Designing a minibinder for a Natronoarchaeum DUF7344 protein

A histidine on a target helix, with a second histidine right beside it, is the landmark of this site on the DUF7344 domain-containing protein from Natronoarchaeum. Its ring can both form hydrogen bonds and lie against nonpolar side chains. All structures and binding effects here are computed and would need experiments to confirm them.

Target sequence: MTQLSTDGLDLSPDQVYDVLGHPYRRHTLCVLHSRPGSVDLTELATAVSARCDEQTPVEVDDTERHTVLVELHHNHVPRLRSVGLVAYNPAESGAVELVGDIEPLLPTLRSEDDDLQQYRLD

Starting binder, 73 residues: PSKELLEEVKRIIEELEEKYGNIYMEVYDDNEVLFFDRKTRRLLGVLELESEEAEEVIEEILEKFRRIVEANQ

Here is the predicted structure of the unmutated complex.
């Protein structure tokens, strides 16, 4: 384990490991970081599913998108919300917004993404 | 939530879906209703059922449904 900078992040090491321990949570953070403002949950589910299966968003079928959406809604988004990284109030809207500073996590998130793209070359 | 309450929730959901074909609803954990746009598959809203009485649950669903319809016109 190389030194992971968490200086700007108000999370314990266990919370960091929990956040980074599932591909849906990692991809959610990457998607939210790459887009301005909030992201509709259905659009988020499409993007996360596409990243997990190395597909374009148009290739994601409706059943897979729905399954991912429900898991994000019930499990992964609430975990990110509980540690202060995202805002999500489904009683008011179906959108998710990055509100925590994830700059300390970006090197790790990018390393995971680069490794996957590296294997897809050729 | 009782078995009878869940049957009432399913009945009102089916009635609303037949009457307003643009929205479908799914019930999770016997106390959560998710509202979706049938065409776009967008999540339009979420309702956590707070009452154990069927008449109050029906009112909760109808009120939330009405607000979702108004917000998406």
């Amino acid at each position: 384990m190389t030194q992971l900078s968490t200086d700007g992040l108000d999370l314990s090491p266990d919370q960091v490991y929990d956040v980074l321990g599932h591909p849906y949570r990692r991809h959610t953070l990457c998607v939210l970081h790459s887009r301005p403002g909030s992201v509709d949950l259905t659009e988020l589910a499409t993007a996360v599913s596409a990243r997990c299966d190395e597909q374009t968003p148009v290739e994601v079928d409706d059943t897979e998108r729905h399954t991912v959406l429900v898991e994000l809604h019930h499990n992964h988004v609430p975990r990110l919300r509980s540690v202060g990284l995202v805002a999500y109030n489904p009683a008011e809207s179906g959108a998710v917004e990055l509100v925590g500073d994830i700059e300390p996590l970006l090197p790790t998130l990018r390393s995971e993404d680069d490794d996957l793209q590296q294997y897809r070359l050729d | 939530p009782s078995k009878e309450l869940l049957e009432e929730v399913k009945r009102i959901i089916e009635e609303l879906e037949e009457k307003y074909g643009n929205i479908y609803m799914e019930v999770y954990d016997d106390n959560e209703v998710l509202f979706f746009d049938r065409k776009t598959r967008r999540l339009l809203g979420v309702l956590e059922l707070e009452s154990e009485e069927a008449e109050e649950v029906i009112e909760e669903i109808l009120e939330k449904f009405r607000r979702i319809v108004e917000a998406n016109q």

The landmark is target H73, which shares its helix with H66, L69, V70 and H74. The site also takes in target D40 to E43 and a loop running from Y88 to G94. The binder meets it with three strands, a loop and its second helix. Each mutant is compared with the parent sequence, the best design at that point. All changes are in the binder.

1. Is the R42→E/V46→L mutant going to bind the target worse? Prediction: yes, far worse. In the parent sequence, loop residue R42 forms a salt bridge with target D40, and V46 on strand 3 rests against target H73 and P90. The mutant has no reliable placement. Glutamate may repel D40, or the longer leucine may fit poorly, but the two effects cannot be separated.

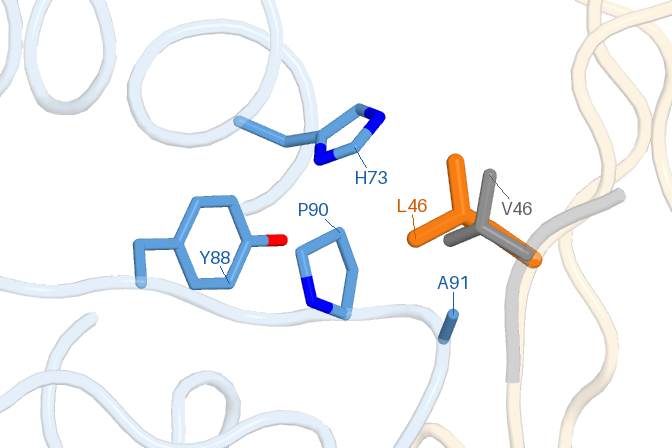
V46→L near target H73, Y88, P90 and A91, with the old side chain gray, the new one orange and target residues blue. Each close-up shows one of several predicted models, with close polar atoms joined by dashes; the text counts only contacts that most of the models share.

2. Any binding benefit from E32→L/R42→A? Prediction: none, it is a large liability. E32 on strand 2 hydrogen-bonds to target H73 and H74, which a leucine side chain cannot do. Alanine likewise has no charge to pair with target D40. The mutant finds no convincing position, and either change could be responsible.

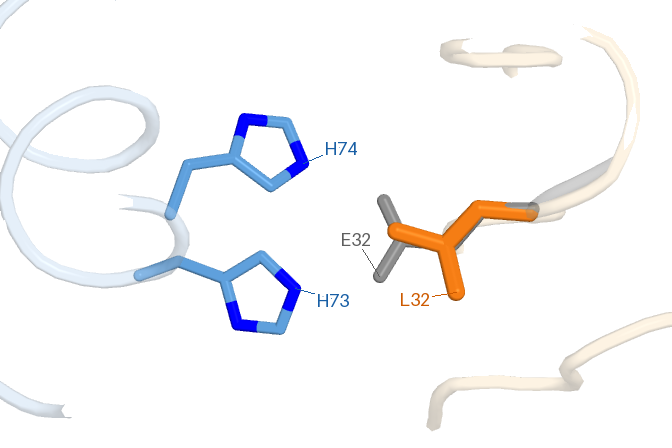
E32→L, overlaid on the parent complex, beside target H73 and H74.

3. Is Y28→A/L43→D harmful or helpful? Prediction: very harmful, apparently. Y28 on strand 1 lies against target V70 and H74, and loop residue L43 hydrogen-bonds to target T42 through its backbone. No dependable complex emerges. Alanine removes the aromatic ring, while aspartate brings charge near the nonpolar target L41 and L69, and both are plausible costs.

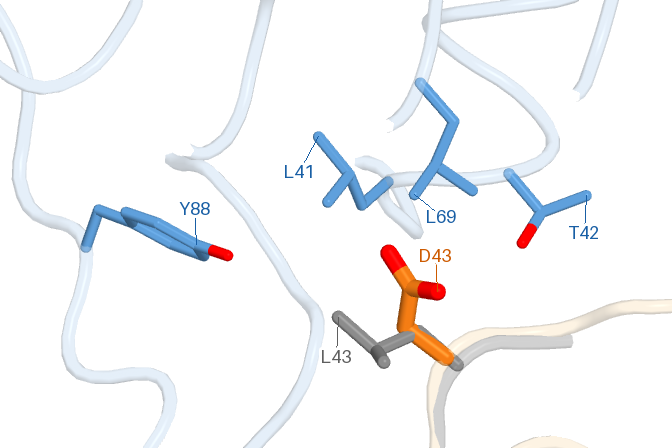
L43→D, overlaid on the parent complex, among target L41, T42, L69 and Y88.

4. Does the E26→I/R41→K mutant gain or lose affinity relative to the parent sequence? Prediction: it loses a great deal. E26 on strand 1 hydrogen-bonds to target H66, and loop residue R41 makes a backbone hydrogen bond to target T42. Lysine keeps the charge and backbone, so the nonpolar isoleucine is the more obvious suspect. The mutant's placement is too uncertain to check this.

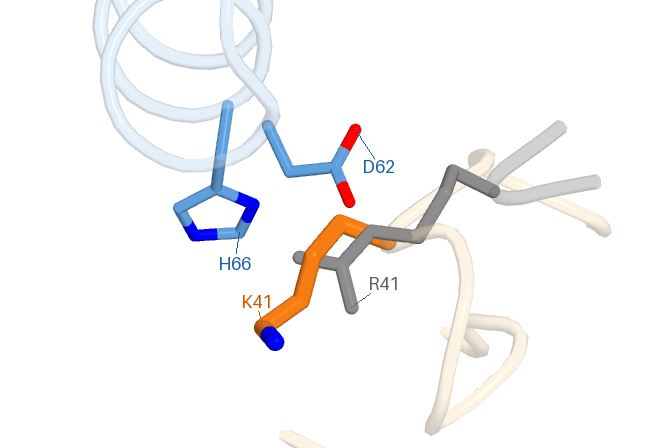
R41→K near target D62 and H66.

5. What does E32→L/R42→K do to affinity? Prediction: affinity decreases sharply. Lysine could in principle still pair with target D40, yet no trustworthy complex forms. Keeping a positive charge at binder position 42 is therefore not enough. Suspicion falls on the change shared with mutant 2, which removes the carboxylate facing target H73 and H74.

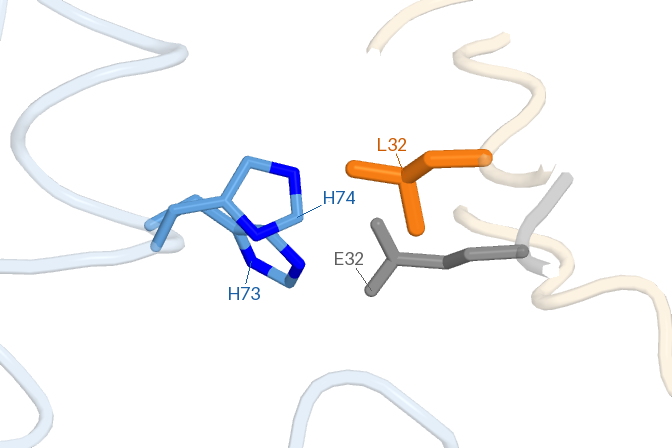
E32→L beside target H73 and H74.

6. Will the Y28→R/R41→H mutant bind the target worse? Prediction: yes, plainly worse. The binder adopts a different orientation. Where Y28 covered target V70 and H74, the new arginine sits near the like charge of target R51. Binder H41 touches target P57 and V58, whereas R41 bonded to T42. Losing the ring may unseat the binder, though neither change is tested alone.

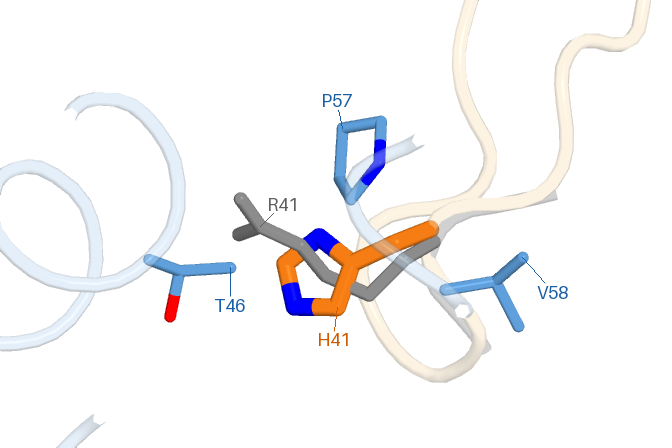
R41→H near target T46, P57 and V58, with parent and mutant superimposed.

7. Does E32→D/R41→K bring any binding benefit? Prediction: none, it is a severe liability. Both changes preserve charge, yet the mutant cannot be placed with confidence. Aspartate is one carbon shorter than glutamate and may fall short of target H73 and H74. Lysine at binder position 41, also present in mutant 4, could contribute too.

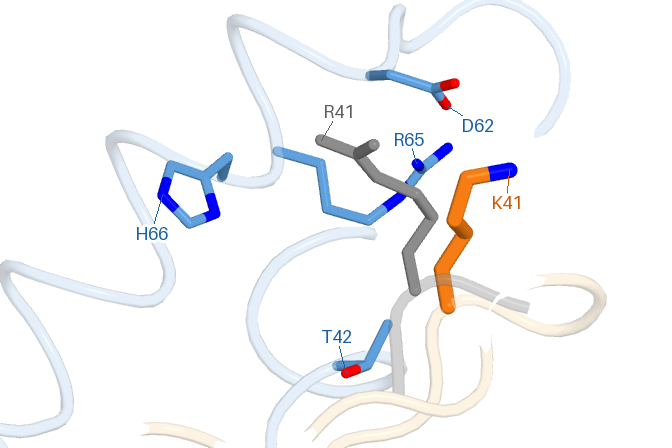
R41→K near target T42, D62, R65 and H66.

8. Is R41→Y/V46→M harmful or helpful? Prediction: strongly harmful, it seems. Tyrosine puts a bulky ring on the loop that bonds to target T42, and methionine lengthens the side chain against target H73 and P90. The binding arrangement is left unresolved. As in mutant 1, crowding at binder position 46 is a possible cause.

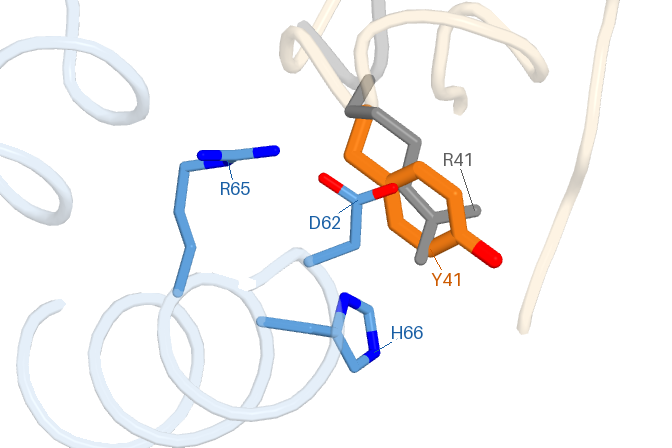
R41→Y near target D62, R65 and H66.

9. Does the L43→V/K64→W mutant gain or lose affinity? Prediction: it loses heavily. K64 on helix 2 hydrogen-bonds to the backbone of target A91, and tryptophan replaces it with a large, rigid ring. Valine branches close to the backbone and might disturb the bond from binder position 43 to target T42. With no credible complex to inspect, both explanations remain guesses.

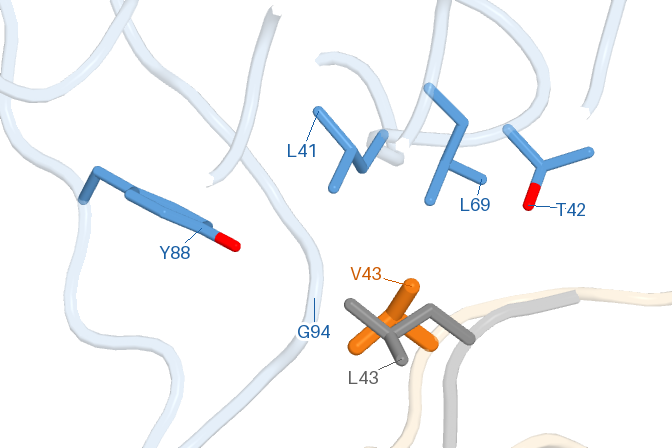
L43→V among target L41, T42, L69, Y88 and G94.

10. How does T40→N/L43→I affect affinity? Prediction: affinity falls steeply. Binder T40, in the loop, only grazes target T42, while L43 bonds to it through the backbone. The mutant has no well-defined position. Isoleucine is as nonpolar as leucine but branches like valine, so shape may matter here, although asparagine could also alter the loop.

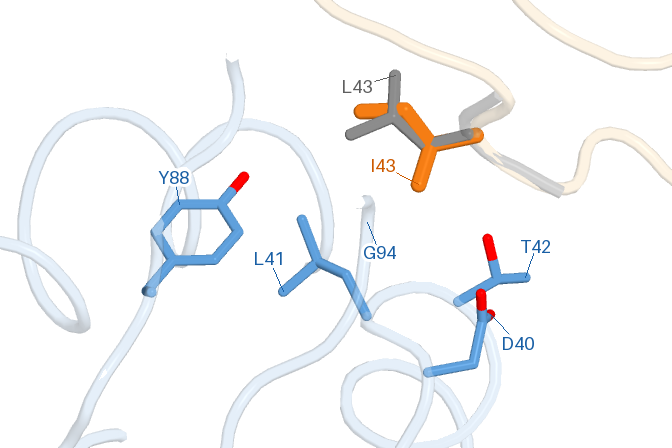
L43→I among target D40, L41, T42, Y88 and G94.

11. Is the L34→F mutant going to bind worse? Prediction: no, better. On strand 2, leucine touches target H73, whereas phenylalanine reaches both H73 and L69, probably filling the space more fully. Binder Y28 trades its contact with target H74 for a hydrogen bond to H66, and binder L43 meets target L41. The gain comes even though binder R42 loses its salt bridge to target D40 and binder R41 nears the like-charged target R65. This mutant becomes the parent sequence.

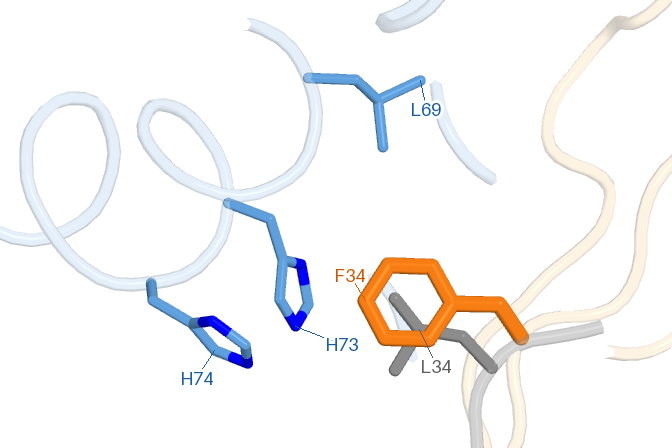
L34→F beside target L69, H73 and H74.

12. Any binding benefit from Y28→W/V46→I? Prediction: none, it is a major liability. Y28 now touches target H66 and V70 and hydrogen-bonds to H66. V46 sits against target H73 and P90, with a backbone-to-backbone bond to P90. Both replacements are larger, and no reliable complex results. Either may overfill its place, and tryptophan also lacks the tyrosine hydroxyl.

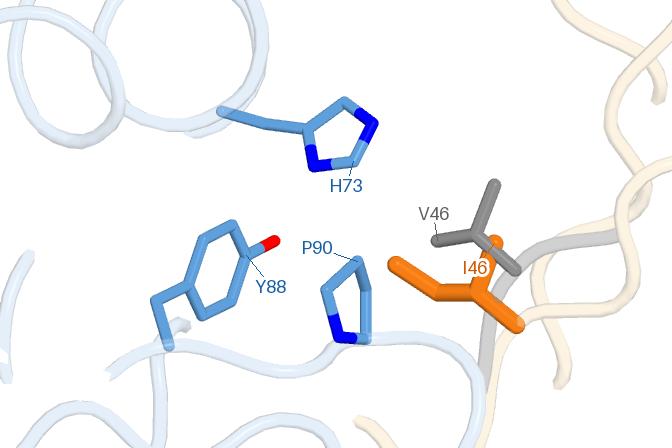
V46→I near target H73, Y88 and P90.

13. Is K64→A/V69→I harmful or helpful? Prediction: helpful, apparently. Alanine gives up the hydrogen bond to target A91, and position 69, also on binder helix 2, has no lasting target contact before or after. Binder Y28 returns to target H74 and loses its bond to H66. These contacts do not explain the gain, but they show that the lysine's bond is dispensable. Both changes are carried forward.

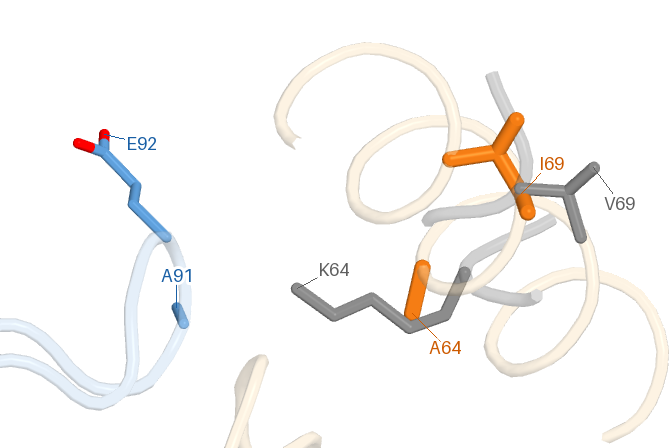
K64→A/V69→I, with target A91 and E92.

14. Does the R41→G/R42→L mutant gain or lose affinity? Prediction: it gains affinity. Glycine keeps the backbone bond to target T42 while shedding both a salt bridge to target D62 and a close approach to the positive target R65. Binder R42 touches target D40, and leucine reaches E43 as well. Less repulsion or broader contact could account for the gain. Both changes join the parent sequence.

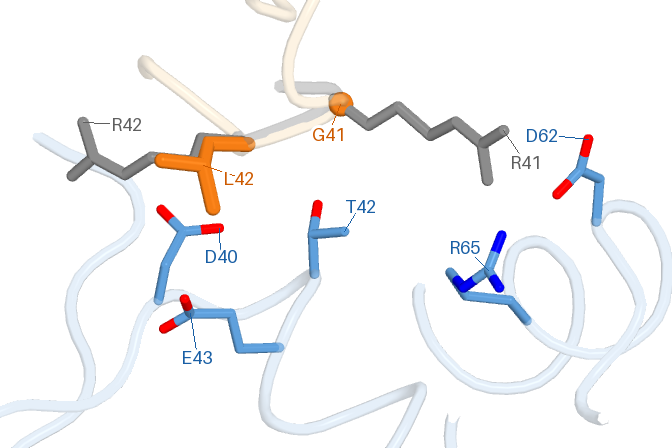
R41→G/R42→L near target D40, T42, E43, D62 and R65.

15. What is the effect of F35→I/V57→S on affinity? Prediction: affinity increases. Neither position 35 on strand 2 nor position 57 in a loop holds a steady target contact, before or after. Elsewhere, binder L47 comes to rest against target A91. An adjustment within the binder's fold may be responsible, but the contacts do not establish it. Both changes are kept.

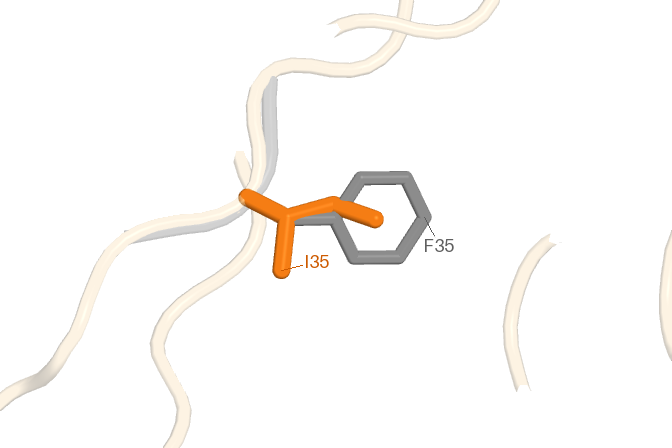
F35→I, with no target residue close enough to be drawn.

16. Will the E26→L mutant bind the target worse? Prediction: yes, far worse. Leucine cannot replace the hydrogen bond to target H66 and makes no persistent target contact. The binder shifts, Y28 leaves target V70 and H74, and E32 no longer lies against H74. This single change suggests that the glutamate anchors strand 1, which also fits mutant 4.

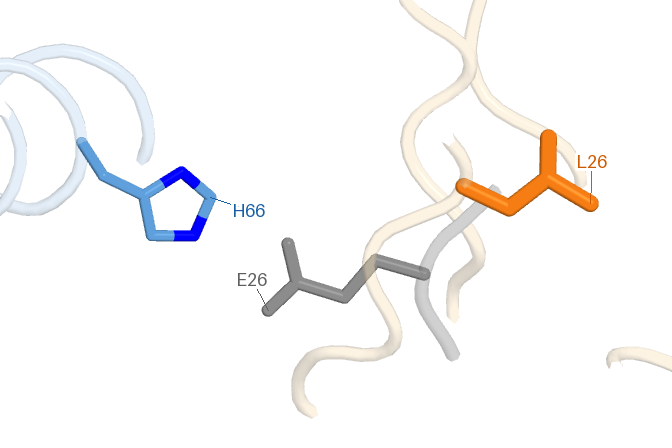
E26→L beside target H66.

17. Is there any binding benefit from G41→D? Prediction: no benefit, no harm. Aspartate keeps the backbone bond to target T42 and adds a salt bridge to target R65, while binder L47 loses contact with target A91. These differences may offset each other, or the new charge pair may be worth little. The parent sequence keeps glycine.

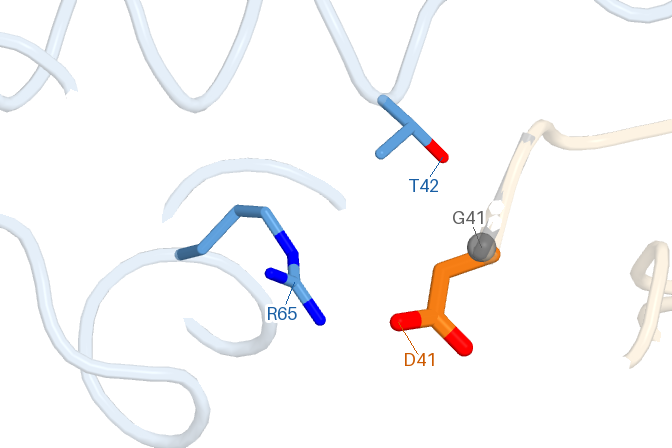
G41→D near target T42 and R65.

The best design overall is mutant 15, which carries L34→F/F35→I/R41→G/R42→L/V57→S/K64→A/V69→I. It is predicted to bind far better than the starting design, with a confidently modelled interface.

Final sequence: PSKELLEEVKRIIEELEEKYGNIYMEVYDDNEVFIFDRKTGLLLGVLELESEEAEESIEEILEAFRRIIEANQ

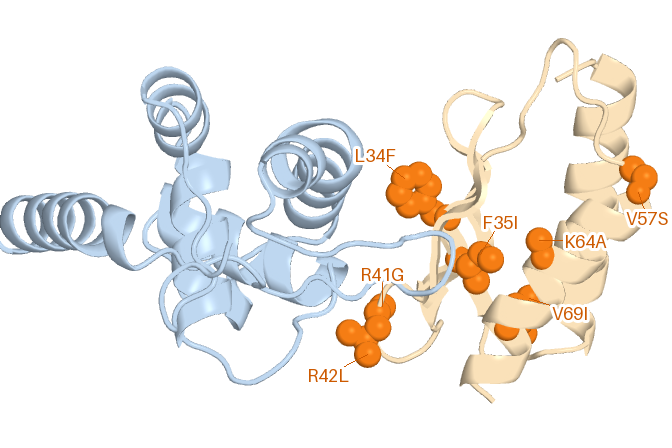
The final complex, with the target pale blue, the binder pale orange and side chains that differ from the start as orange spheres.

Against the target's histidine-bearing helix, the predictions favor glutamates at binder positions 26 and 32, bonding to target H66 and to H73 and H74 respectively. They also favor aromatic rings: binder Y28 over target V70 and H74, F34 over L69 and H73, and F36 against L69. Only E26 and F34 are supported by single changes.

In the binder loop, the predictions favor backbone bonds to target T42, glycine or aspartate at position 41, and leucines at 42 and 43. Binder L42 meets target D40 and E43, while L43 meets target L41 and G94. A compact binder V46 fits against target H73 and P90, and the nonpolar L47 and I68 cover target A91.

The clearest thing to avoid is a nonpolar residue at binder position 26. Paired changes also argue, less firmly, against shortening or neutralizing E32, replacing Y28 or L43, and enlarging V46. Salt bridges from the binder loop appear optional.